# Tuning an antibody Fv against a RelE/ParE family toxin

The target is a type II toxin-antitoxin system RelE/ParE family toxin from Myxococcota.

Target sequence: MKRTLRVLPDAEAELQSAAMWYEEKRRGLGIEFVAVVDRAFQSVLENPEACPVWRPDRPYRKRLLKRFPYVVFFSVDAATVEIVAVAHAKRRPGYWLDRRR

Starting Fv, numbered sequentially along each chain: VH: EVQLVESGPALVKPTQTLTLTCSFSGFSLNTIFTYVSWIRQPPGKALEWLALINLRPGSNYITYSSSLKTRLTISKDTSKSQVVLTMTNMDPVDTATYYCARRQLKLGEYIFALDLWGRGTLVTVSS VL: QPVLTQPPSASGTPGQRVTISCSGSSSNFGRLYVSWYQQVPGTAPKLLIYGDSKRPSGVPDRFSGSKSATSASLAISGLQSEDEADYYCAATENIFSGRMVFGGGTKLTVL

Predicted starting complex, target first:
């Protein structure tokens, strides 16, 4: 069954802000970051249950990014993978929990 | 089918407000960033970029031309698949073909340019 | 506000290689991403080159782009009569939502 990818506005803003920050460090690095995020999103879509559960009592899973200190947090149901955060690894765990509704 | 279609008045009188609509369809939900820009072209003259807005619901990322920003407003209604441009205080020098165009990042292609254009709509500003 | 300067015209004969330049006035030009558009008279522009040198699907490989700190170039090899058109460079400072500027355009004539 093929799922739809949804990216919450706050997660999109985090992705854009991080990519812009990397682009300021070196021309093209923001594009590389976006490429890594894009591959992670497709990997999550293909096999969301291969990703570790974030916490046992919460319906969220995580995917670490390659090369960059960021983690993708998402929820999944039969129809949808929903990206709730693109989070720097050092941010407070769960800061994004209030984004849904 | 992915497409963009501009609509609006063919004739506007000086000082009136122009309202243009870009109707879009067929956009993939698997892209990370999708934007619509407005561009105009006076007859026989160069392209001029006007404004950009993102298409994702619930947030607005808007950028305007520096020289025209006081006259422009861009908005969207994603439930109607529309982007709207309003330009105030029209003058005969604003006579141009107005285009809407898509800017998007696409899986595997990384296109950050205007990869899909509408056919354009001519707006004449005359008494 | 950056200015992109293109020659107003260029020409070539069928089969030859033609280049069209695009010079940036801003000291920041090297950081910008350049795209190129072809406009056949009476039609909407069509994307030829993005990200300085990449071709979207469907654009022939005889179109190529390059970029330095101060200028960009569009090259057309194997020139054909249907390449007669206006060509525009454009640049954007922000890869997402930043401002875009077009060059003045170059009218290419195929002799």
């Amino acid at each position: 069954m093929k799922r739809t990818l949804r990216v919450l506005p706050d997660a999109e803003a985090e992705l854009q802000s991080a990519a812009m920050w990397y682009e300021e460090k070196r021309r093209g690095l923001g594009i590389e970051f976006v490429a890594v995020v894009d591959r992670a999103f497709q990997s999550v879509l293909e096999n969301p249950e291969a990703c570790p559960v974030w916490r046992p009592d919460r319906p969220y899973r995580k995917r670490l990014l390659k090369r960059f200190p960021y983690v993708v947090f998402f929820s999944v149901d039969a129809a949808t993978v929903e990206i709730v955060a693109v989070a720097h690894a050092k941010r407070r765990p769960g800061y994004w929990l209030d984004r849904r509704r | 089918e992915v497409q963009l279609v501009e609509s609006g008045p063919a004739l506007v009188k000086p000082t009136q407000t122009l309202t243009l609509t870009c109707s879009f369809s067929g956009f993939s939900l698997n892209t990370i960033f999708t934007y619509v820009s407005w561009i105009r072209q006076p007859p026989g003259k160069a392209l001029e970029w006007l404004a950009l807005i993102n298409l994702r619901p619930g947030s607005n990322y808007i950028t305007y031309s520096s020289s025209l920003k006081t006259r422009l407003t861009i908005s969207k209604d994603t439930s109607k698949s529309q982007v709207v441009l309003t330009m105030t205080n029209m003058d005969p020098v604003d006579t141009a073909t107005y285009y809407c165009a898509r800017r998007q990042l696409k899986l595997g292609e990384y296109i950050f340019a205007l990869d899909l254009w509408g056919r354009g709509t001519l707006v004449t500003v005359s008494s | 506000q950056p200015v992109l300067t293109q020659p107003p015209s260029a020409s070539g004969t069928p089969g030859q290689r033609v280049t069209i330049s695009c010079s940036g006035s801003s000291s920041n030009f090297g950081r910008l991403y350049v795209s190129w558009y072809q406009q056949v008279p009476g039609t909407a522009p069509k994307l030829l080159i993005y990200g300085d040198s990449k071709r979207p699907s469907g654009v022939p490989d005889r179109f190529s782009g390059s970029k330095s700190a101060t200028s960009a170039s569009l090259a057309i090899s194997g020139l054909q009569s249907e390449d007669e058109a206006d060509y525009y460079c454009a640049a954007t400072e922000n890869i997402f939502s930043g401002r875009m500027v077009f060059g003045g355009g170059t009218k290419l004539t195929v002799l």

All structures and outcomes here are computed predictions, and none has been confirmed by experiment.

## Heavy-chain Arg56Trp, light-chain Gly30Asp

Heavy-chain Arg56, in CDR-H2, forms a salt bridge with target Glu12 and hydrogen-bonds to the Val7 backbone. The backbone of light-chain Gly30 bonds to target Arg27. Can this mutant out-bind the parent sequence?

Result: No, it is predicted to tie, and the parent stays. Trp56 packs against Glu12 and hydrogen-bonds to it, perhaps making up for the salt bridge. Asp30 only grazes Arg27.

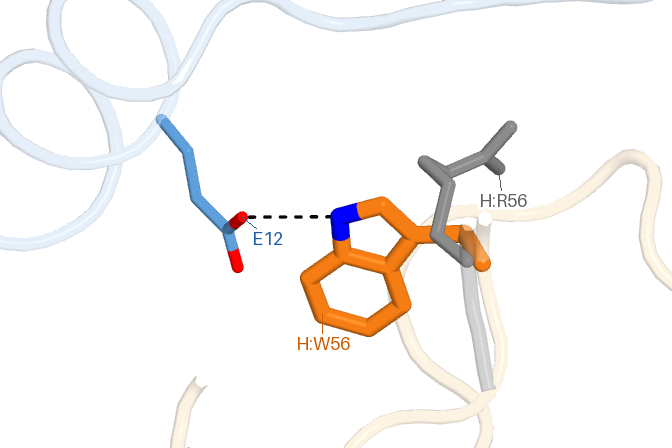
Heavy-chain Arg56Trp by target Glu12, with the old binder overlaid on the new pose; close-ups show old side chains gray, new ones orange and target residues blue. Only one of the repeated predictions is pictured each time, with dashes for its possible hydrogen bonds; a bond that most other predictions lack is treated as absent in the text.

## Heavy-chain Ile32Asn/Ser59Tyr/Phe112Trp

Ile32 rests on target Phe41, Ser59 brushes target Pro9, and Phe112 lies against target Ile31. After these substitutions, does the Fv bind more or less avidly?

Result: Far less avidly, the prediction suggests, so all are dropped. Asn32 makes no stable contact, Tyr59 meets Glu12, and Trp112 keeps Ile31. A polar amide may suit the hydrophobic Phe41 poorly, but no substitution is isolated.

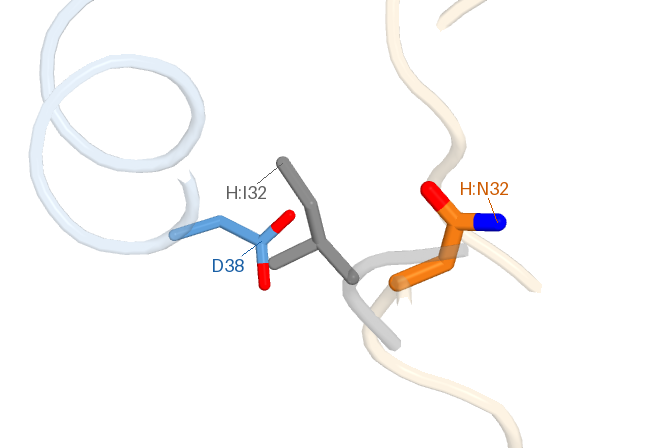
Heavy-chain Ile32Asn near target Asp38, with the old binder overlaid.

## Light-chain Arg31Glu/Asn94Gly/Phe96Thr

The Arg31 backbone bonds to target Arg27. In CDR-L3, Asn94 touches target Met20, and Phe96 covers target Gln16, Ala19, Met20 and Val34. Do these substitutions compromise binding?

Result: Yes, predicted binding falls sharply, and the parent stays. The mutant yields no reliable pose. Removing the broadly packed phenyl ring is a plausible cause, though the charge reversal or flexible glycine could contribute.

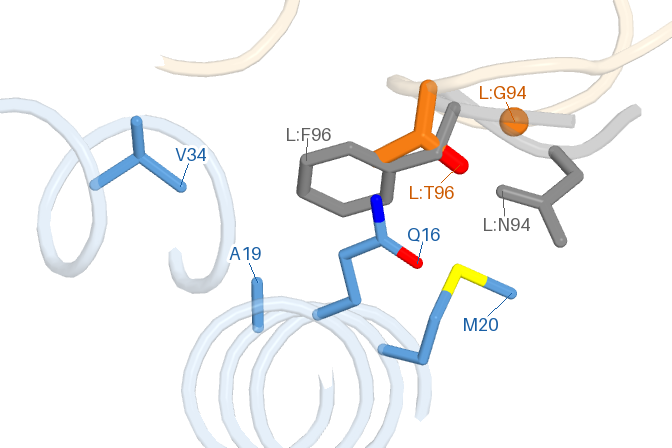
Light-chain Phe96Thr and Asn94Gly with target Gln16, Ala19, Met20 and Val34.

## Light-chain Tyr33Ile

Tyr33, in CDR-L1, packs against target Glu23, Arg27 and Ile31 and hydrogen-bonds to Glu23 and the Gly28 backbone. Can the isoleucine mutant out-bind the parent?

Result: No, it is predicted to fall far short and is discarded. The model cannot place it with confidence. Isoleucine has neither a flat ring nor a hydroxyl, so it probably cannot supply this mix of packing and polar bonds.

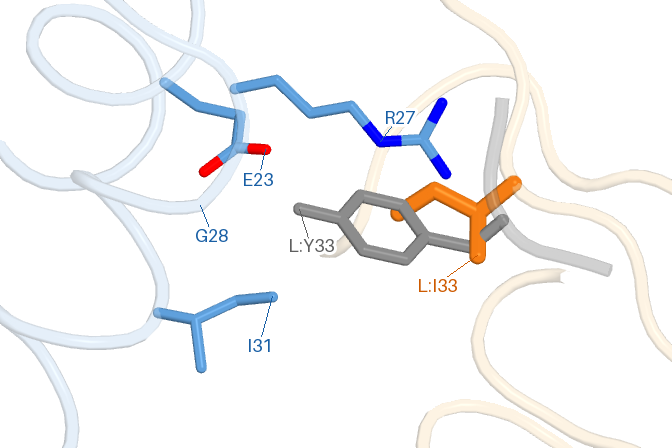
Light-chain Tyr33Ile with target Glu23, Arg27, Gly28 and Ile31.

## Heavy-chain Ile32Met/Phe33Arg, light-chain Asn94Ser

Heavy-chain Ile32 contacts target Phe41, heavy-chain Phe33 contacts target Leu15 and Gln16, and light-chain Asn94 contacts target Met20. Does the mutant bind more or less avidly?

Result: Apparently neither; predicted binding looks unchanged, and the parent stays. Met32 has no lasting contact, Ser94 keeps Met20, and Arg33 forms salt bridges with target Glu12 and Asp38. Charge pairing may offset the lost hydrophobic packing.

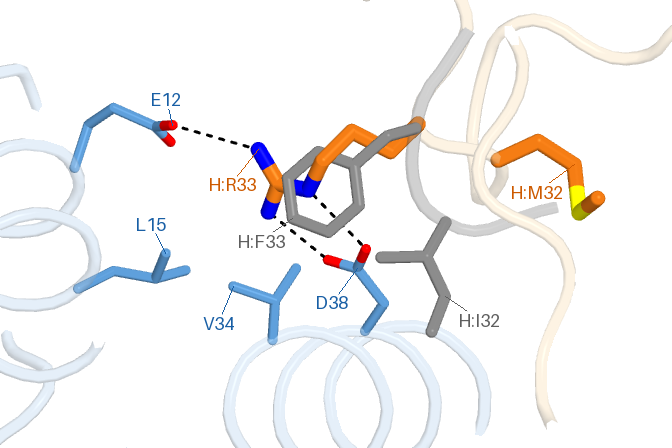
Heavy-chain Phe33Arg and Ile32Met with target Glu12, Leu15, Val34 and Asp38, with the old binder overlaid.

## Heavy-chain Phe112Trp, light-chain Gly30Gln

Heavy-chain Phe112 touches target Ile31, and light-chain Gly30 bonds through its backbone to target Arg27. Does replacing both compromise binding?

Result: No, the mutant matches the parent in the prediction and is not adopted. Trp112 loses Ile31 and Gln30 hardly reaches Arg27, so neither original contact seems essential. The earlier loss with Trp112 therefore more likely involves Ile32Asn or Ser59Tyr.

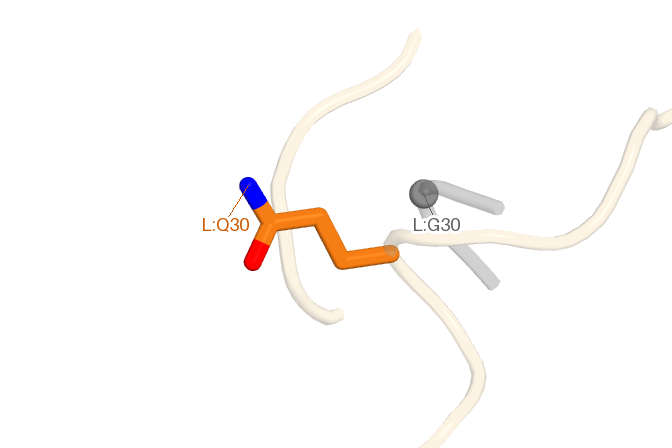
Light-chain Gly30Gln, with no target residue close enough to draw.

## Heavy-chain Gly108Glu

Gly108, in CDR-H3, has no consistent target contact. Can the glutamate mutant out-bind the parent?

Result: No, the prediction is a tie, and glycine stays. Glu108 finds no stable partner either, so its charge presumably adds little.

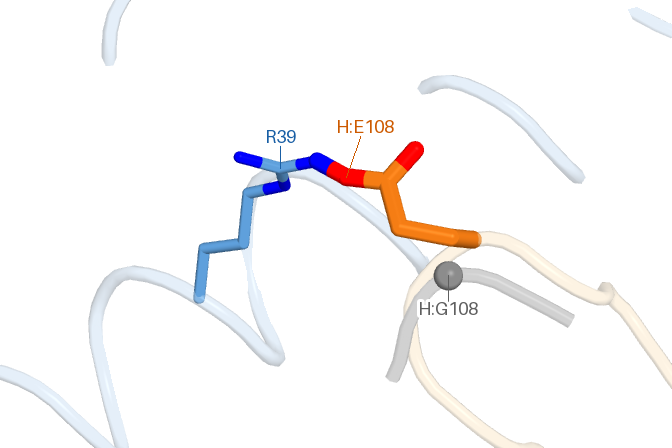
Heavy-chain Gly108Glu near target Arg39, with the old binder overlaid.

## Light-chain Tyr33Leu

Tyr33 engages target Glu23, Arg27, Gly28 and Ile31. With leucine here, does the Fv bind more or less avidly?

Result: Less avidly, according to the model, so tyrosine stays. Leu33 only skims Ile31, and neighboring light-chain Leu32 loses its backbone bond to Arg27. Both aliphatic replacements do worse, suggesting that hydrophobicity alone is insufficient here.

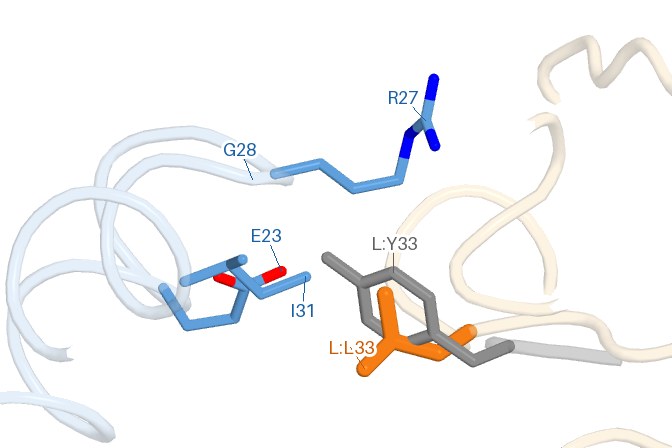
Light-chain Tyr33Leu with target Glu23, Arg27, Gly28 and Ile31.

## Heavy-chain Leu105Met

Leu105, in CDR-H3, sits against target Val34. Does methionine compromise binding?

Result: No, predicted binding is level, and leucine stays. Met105 keeps Val34 and also reaches target Ile31. This nonpolar helix surface seems to accept either aliphatic side chain.

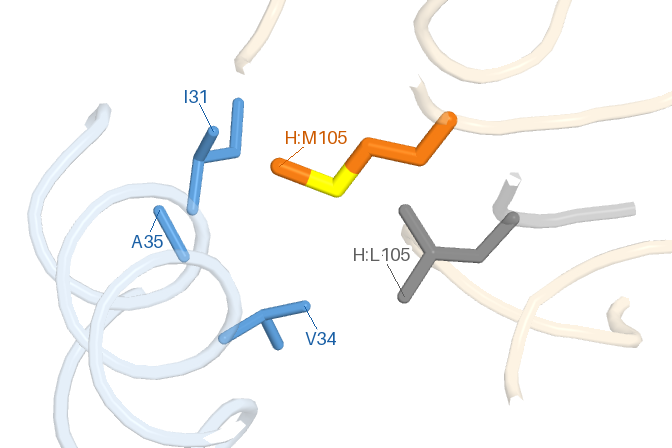
Heavy-chain Leu105Met with target Ile31, Val34 and Ala35.

## Heavy-chain Leu107Arg

Leu107, in CDR-H3, packs against the polar target residues Asp38 and Gln42. Can the arginine mutant out-bind the parent?

Result: Yes, it is predicted to, and it becomes the parent sequence. Arg107 lies near the like-charged target Arg39. Light-chain Ile95 gains contact with target Glu23, while heavy-chain Tyr110 loses target Ala35. These contacts do not explain the gain, although arginine may suit polar surroundings better than leucine.

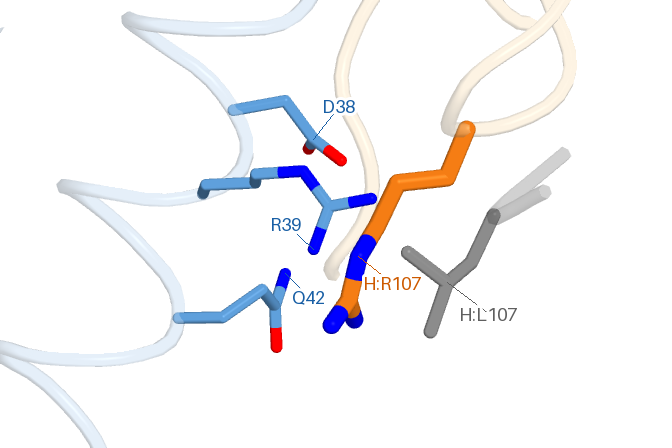
Heavy-chain Leu107Arg with target Asp38, Arg39 and Gln42, with the old binder overlaid.

## Heavy-chain Gly58Tyr/Leu105Phe, light-chain Asp52Ser

Heavy-chain Gly58 grazes target Pro9, heavy-chain Leu105 touches target Val34, and light-chain Asp52 forms a salt bridge with target Arg27. Does the mutant bind more or less avidly than the Arg107 parent?

Result: Less avidly, the model suggests, and it is dropped. Tyr58 reaches target Arg6, and Phe105 spreads over Val34, Ala35 and Asp38, but Ser52 scarcely meets Arg27. The lost salt bridge may outweigh the added packing, or the rings may fit poorly.

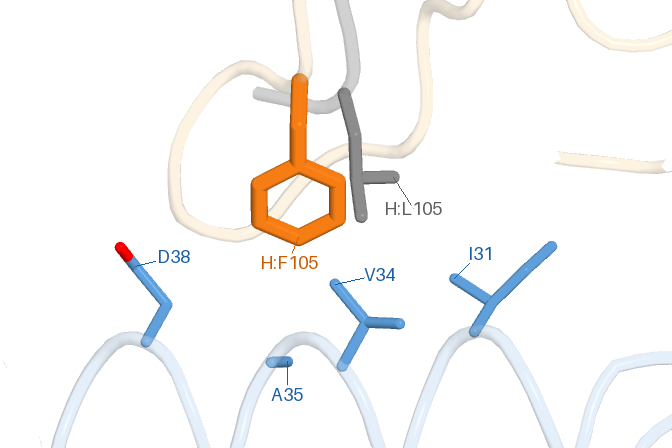
Heavy-chain Leu105Phe with target Ile31, Val34, Ala35 and Asp38.

## Heavy-chain Ile32Leu/Arg56Ser

In the current parent, Ile32 packs against target Asp38 and Phe41, and Arg56 against target Val7. Do these substitutions compromise binding?

Result: No, they are a predicted improvement, and both carry forward. Leu32 contacts target Glu12 and Phe41, and Ser56 hydrogen-bonds to Glu12. A compact donor and a reshaped hydrophobic side chain may fit better around Glu12, but their shares cannot be separated.

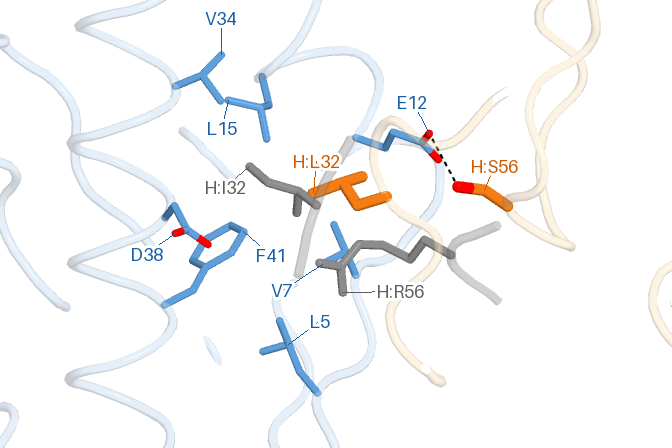
Heavy-chain Ile32Leu and Arg56Ser with target Leu5, Val7, Glu12, Leu15, Val34, Asp38 and Phe41.

## Heavy-chain Ile111Leu, light-chain Pro56Ala/Met100Glu

These positions lie in CDR-H3, CDR-L2 and CDR-L3, and none touches the target consistently. Can this mutant out-bind the parent?

Result: Yes, in the prediction it can, and it becomes the parent. Leu111 brushes target Ile31, while Ala56 and Glu100 make no stable contact. Elsewhere, heavy-chain Tyr35 and Tyr110 gain hydrogen bonds to target Gln16 and Asp38, respectively. Heavy-chain Tyr61 moves from target Glu12 to Met20, and heavy-chain Ser59 and Phe112 lose their Glu12 and Ile31 contacts. The benefit seems indirect, perhaps from resettled loops.

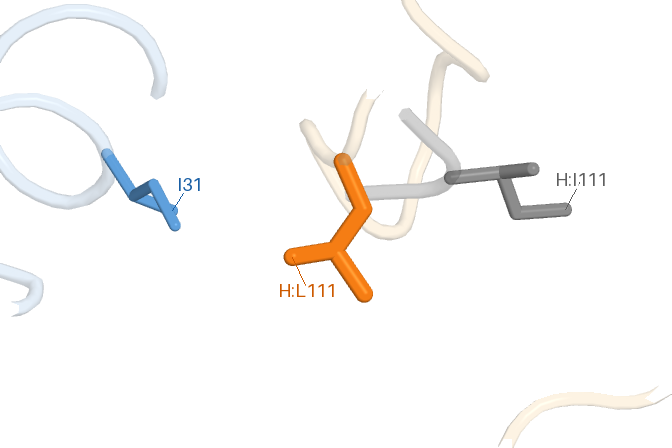
Heavy-chain Ile111Leu with target Ile31.

## Heavy-chain Asn30Asp, light-chain Ser97Thr

Heavy-chain Asn30 has no stable target contact, and light-chain Ser97 just reaches target Met20. Does the mutant bind more or less avidly?

Result: Apparently neither; computed binding holds steady, and the parent stays. Asp30 remains unengaged and Thr97 still grazes Met20, probably too peripheral to matter.

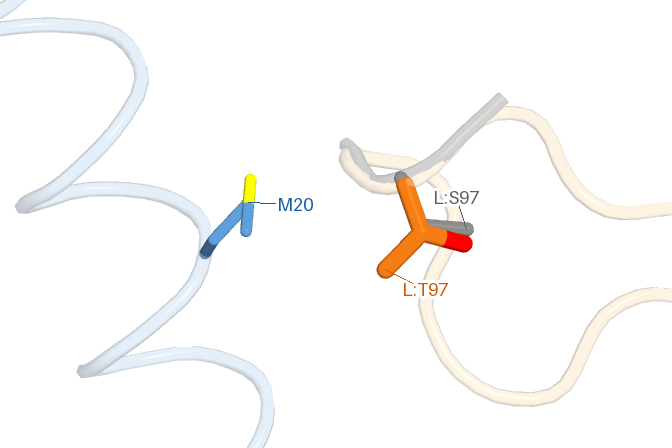
Light-chain Ser97Thr with target Met20.

## Heavy-chain Tyr35Phe

Tyr35, in CDR-H1, hydrogen-bonds to target Gln16. Does removing its hydroxyl compromise binding?

Result: Yes, predicted binding drops steeply, so tyrosine stays. Phe35 has no lasting contact. Heavy-chain Tyr61 slips from target Met20 back to Glu12, and the bonds from heavy-chain Tyr110 to target Asp38 and from light-chain Asn94 to the Met20 backbone vanish. The hydroxyl appears to hold the wider interface in register.

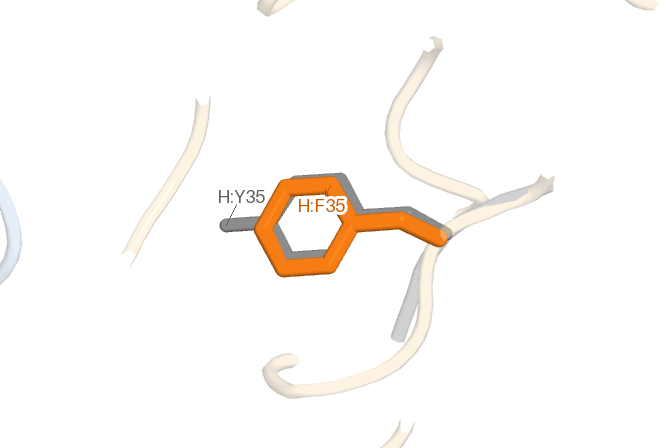
Heavy-chain Tyr35Phe with the old binder overlaid and no target residue close enough to draw.

## Heavy-chain Lys106Phe, light-chain Lys54Asn

Neither lysine, in CDR-H3 and CDR-L2 respectively, steadily contacts the target. Can this mutant out-bind the parent?

Result: No, it is predicted to fall short and is dropped. Asn54 stays unengaged. Phe106 packs against target Val34 and Asp38, while heavy-chain Tyr110 loses its packing on Ala35 and Asp38 and its hydrogen bond. The new ring may displace a more useful one.

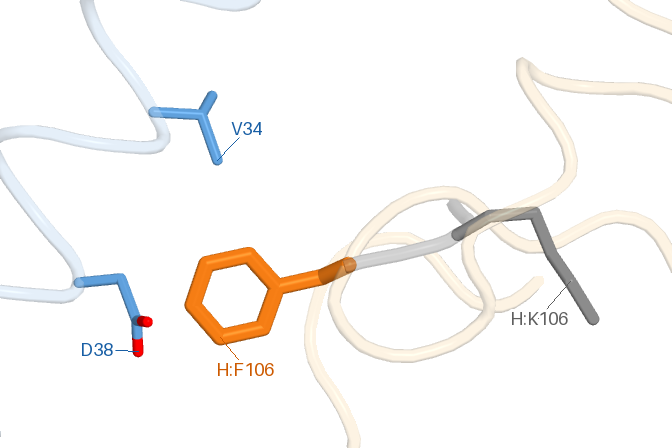
Heavy-chain Lys106Phe with target Val34 and Asp38.

## The final design and what the target favors

The best design carries heavy-chain Ile32Leu/Arg56Ser/Leu107Arg/Ile111Leu and light-chain Pro56Ala/Met100Glu. It is predicted to bind far better than the starting Fv, with a confidently modelled interface.

Final sequence: VH: EVQLVESGPALVKPTQTLTLTCSFSGFSLNTLFTYVSWIRQPPGKALEWLALINLSPGSNYITYSSSLKTRLTISKDTSKSQVVLTMTNMDPVDTATYYCARRQLKRGEYLFALDLWGRGTLVTVSS VL: QPVLTQPPSASGTPGQRVTISCSGSSSNFGRLYVSWYQQVPGTAPKLLIYGDSKRASGVPDRFSGSKSATSASLAISGLQSEDEADYYCAATENIFSGREVFGGGTKLTVL

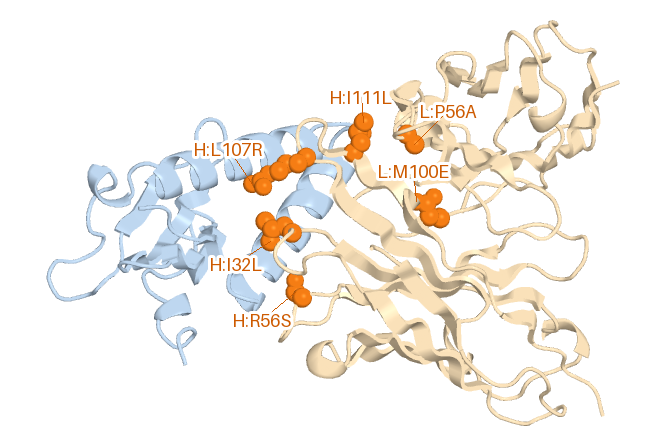
The final complex, with the target pale blue, the binder pale orange and side chains that differ from the start as orange spheres.

The predictions most clearly favor tyrosines that can hydrogen-bond: light-chain Tyr33 to target Glu23 and Gly28, and heavy-chain Tyr35 to target Gln16. With less direct evidence, they favor light-chain Phe96 across the helical surface that includes target Ala19, Met20, Ile31 and Val34, and acidic light-chain Asp52 opposite target Arg27.

Target Asp38 appears to suit basic and hydrogen-bonding partners: in the final model it forms a salt bridge with heavy-chain Arg107 and a hydrogen bond with heavy-chain Tyr110. Around target Val7 and Glu12, the favored pairing is hydrophobic Leu32 with small, polar Ser56, both on the heavy chain.

The predictions argue against aliphatic residues at light-chain 33 and against removing the hydroxyl at heavy-chain 35. They also suggest caution with extra aromatic bulk at heavy-chain 105 or 106, where mutants gain local contacts yet fare worse.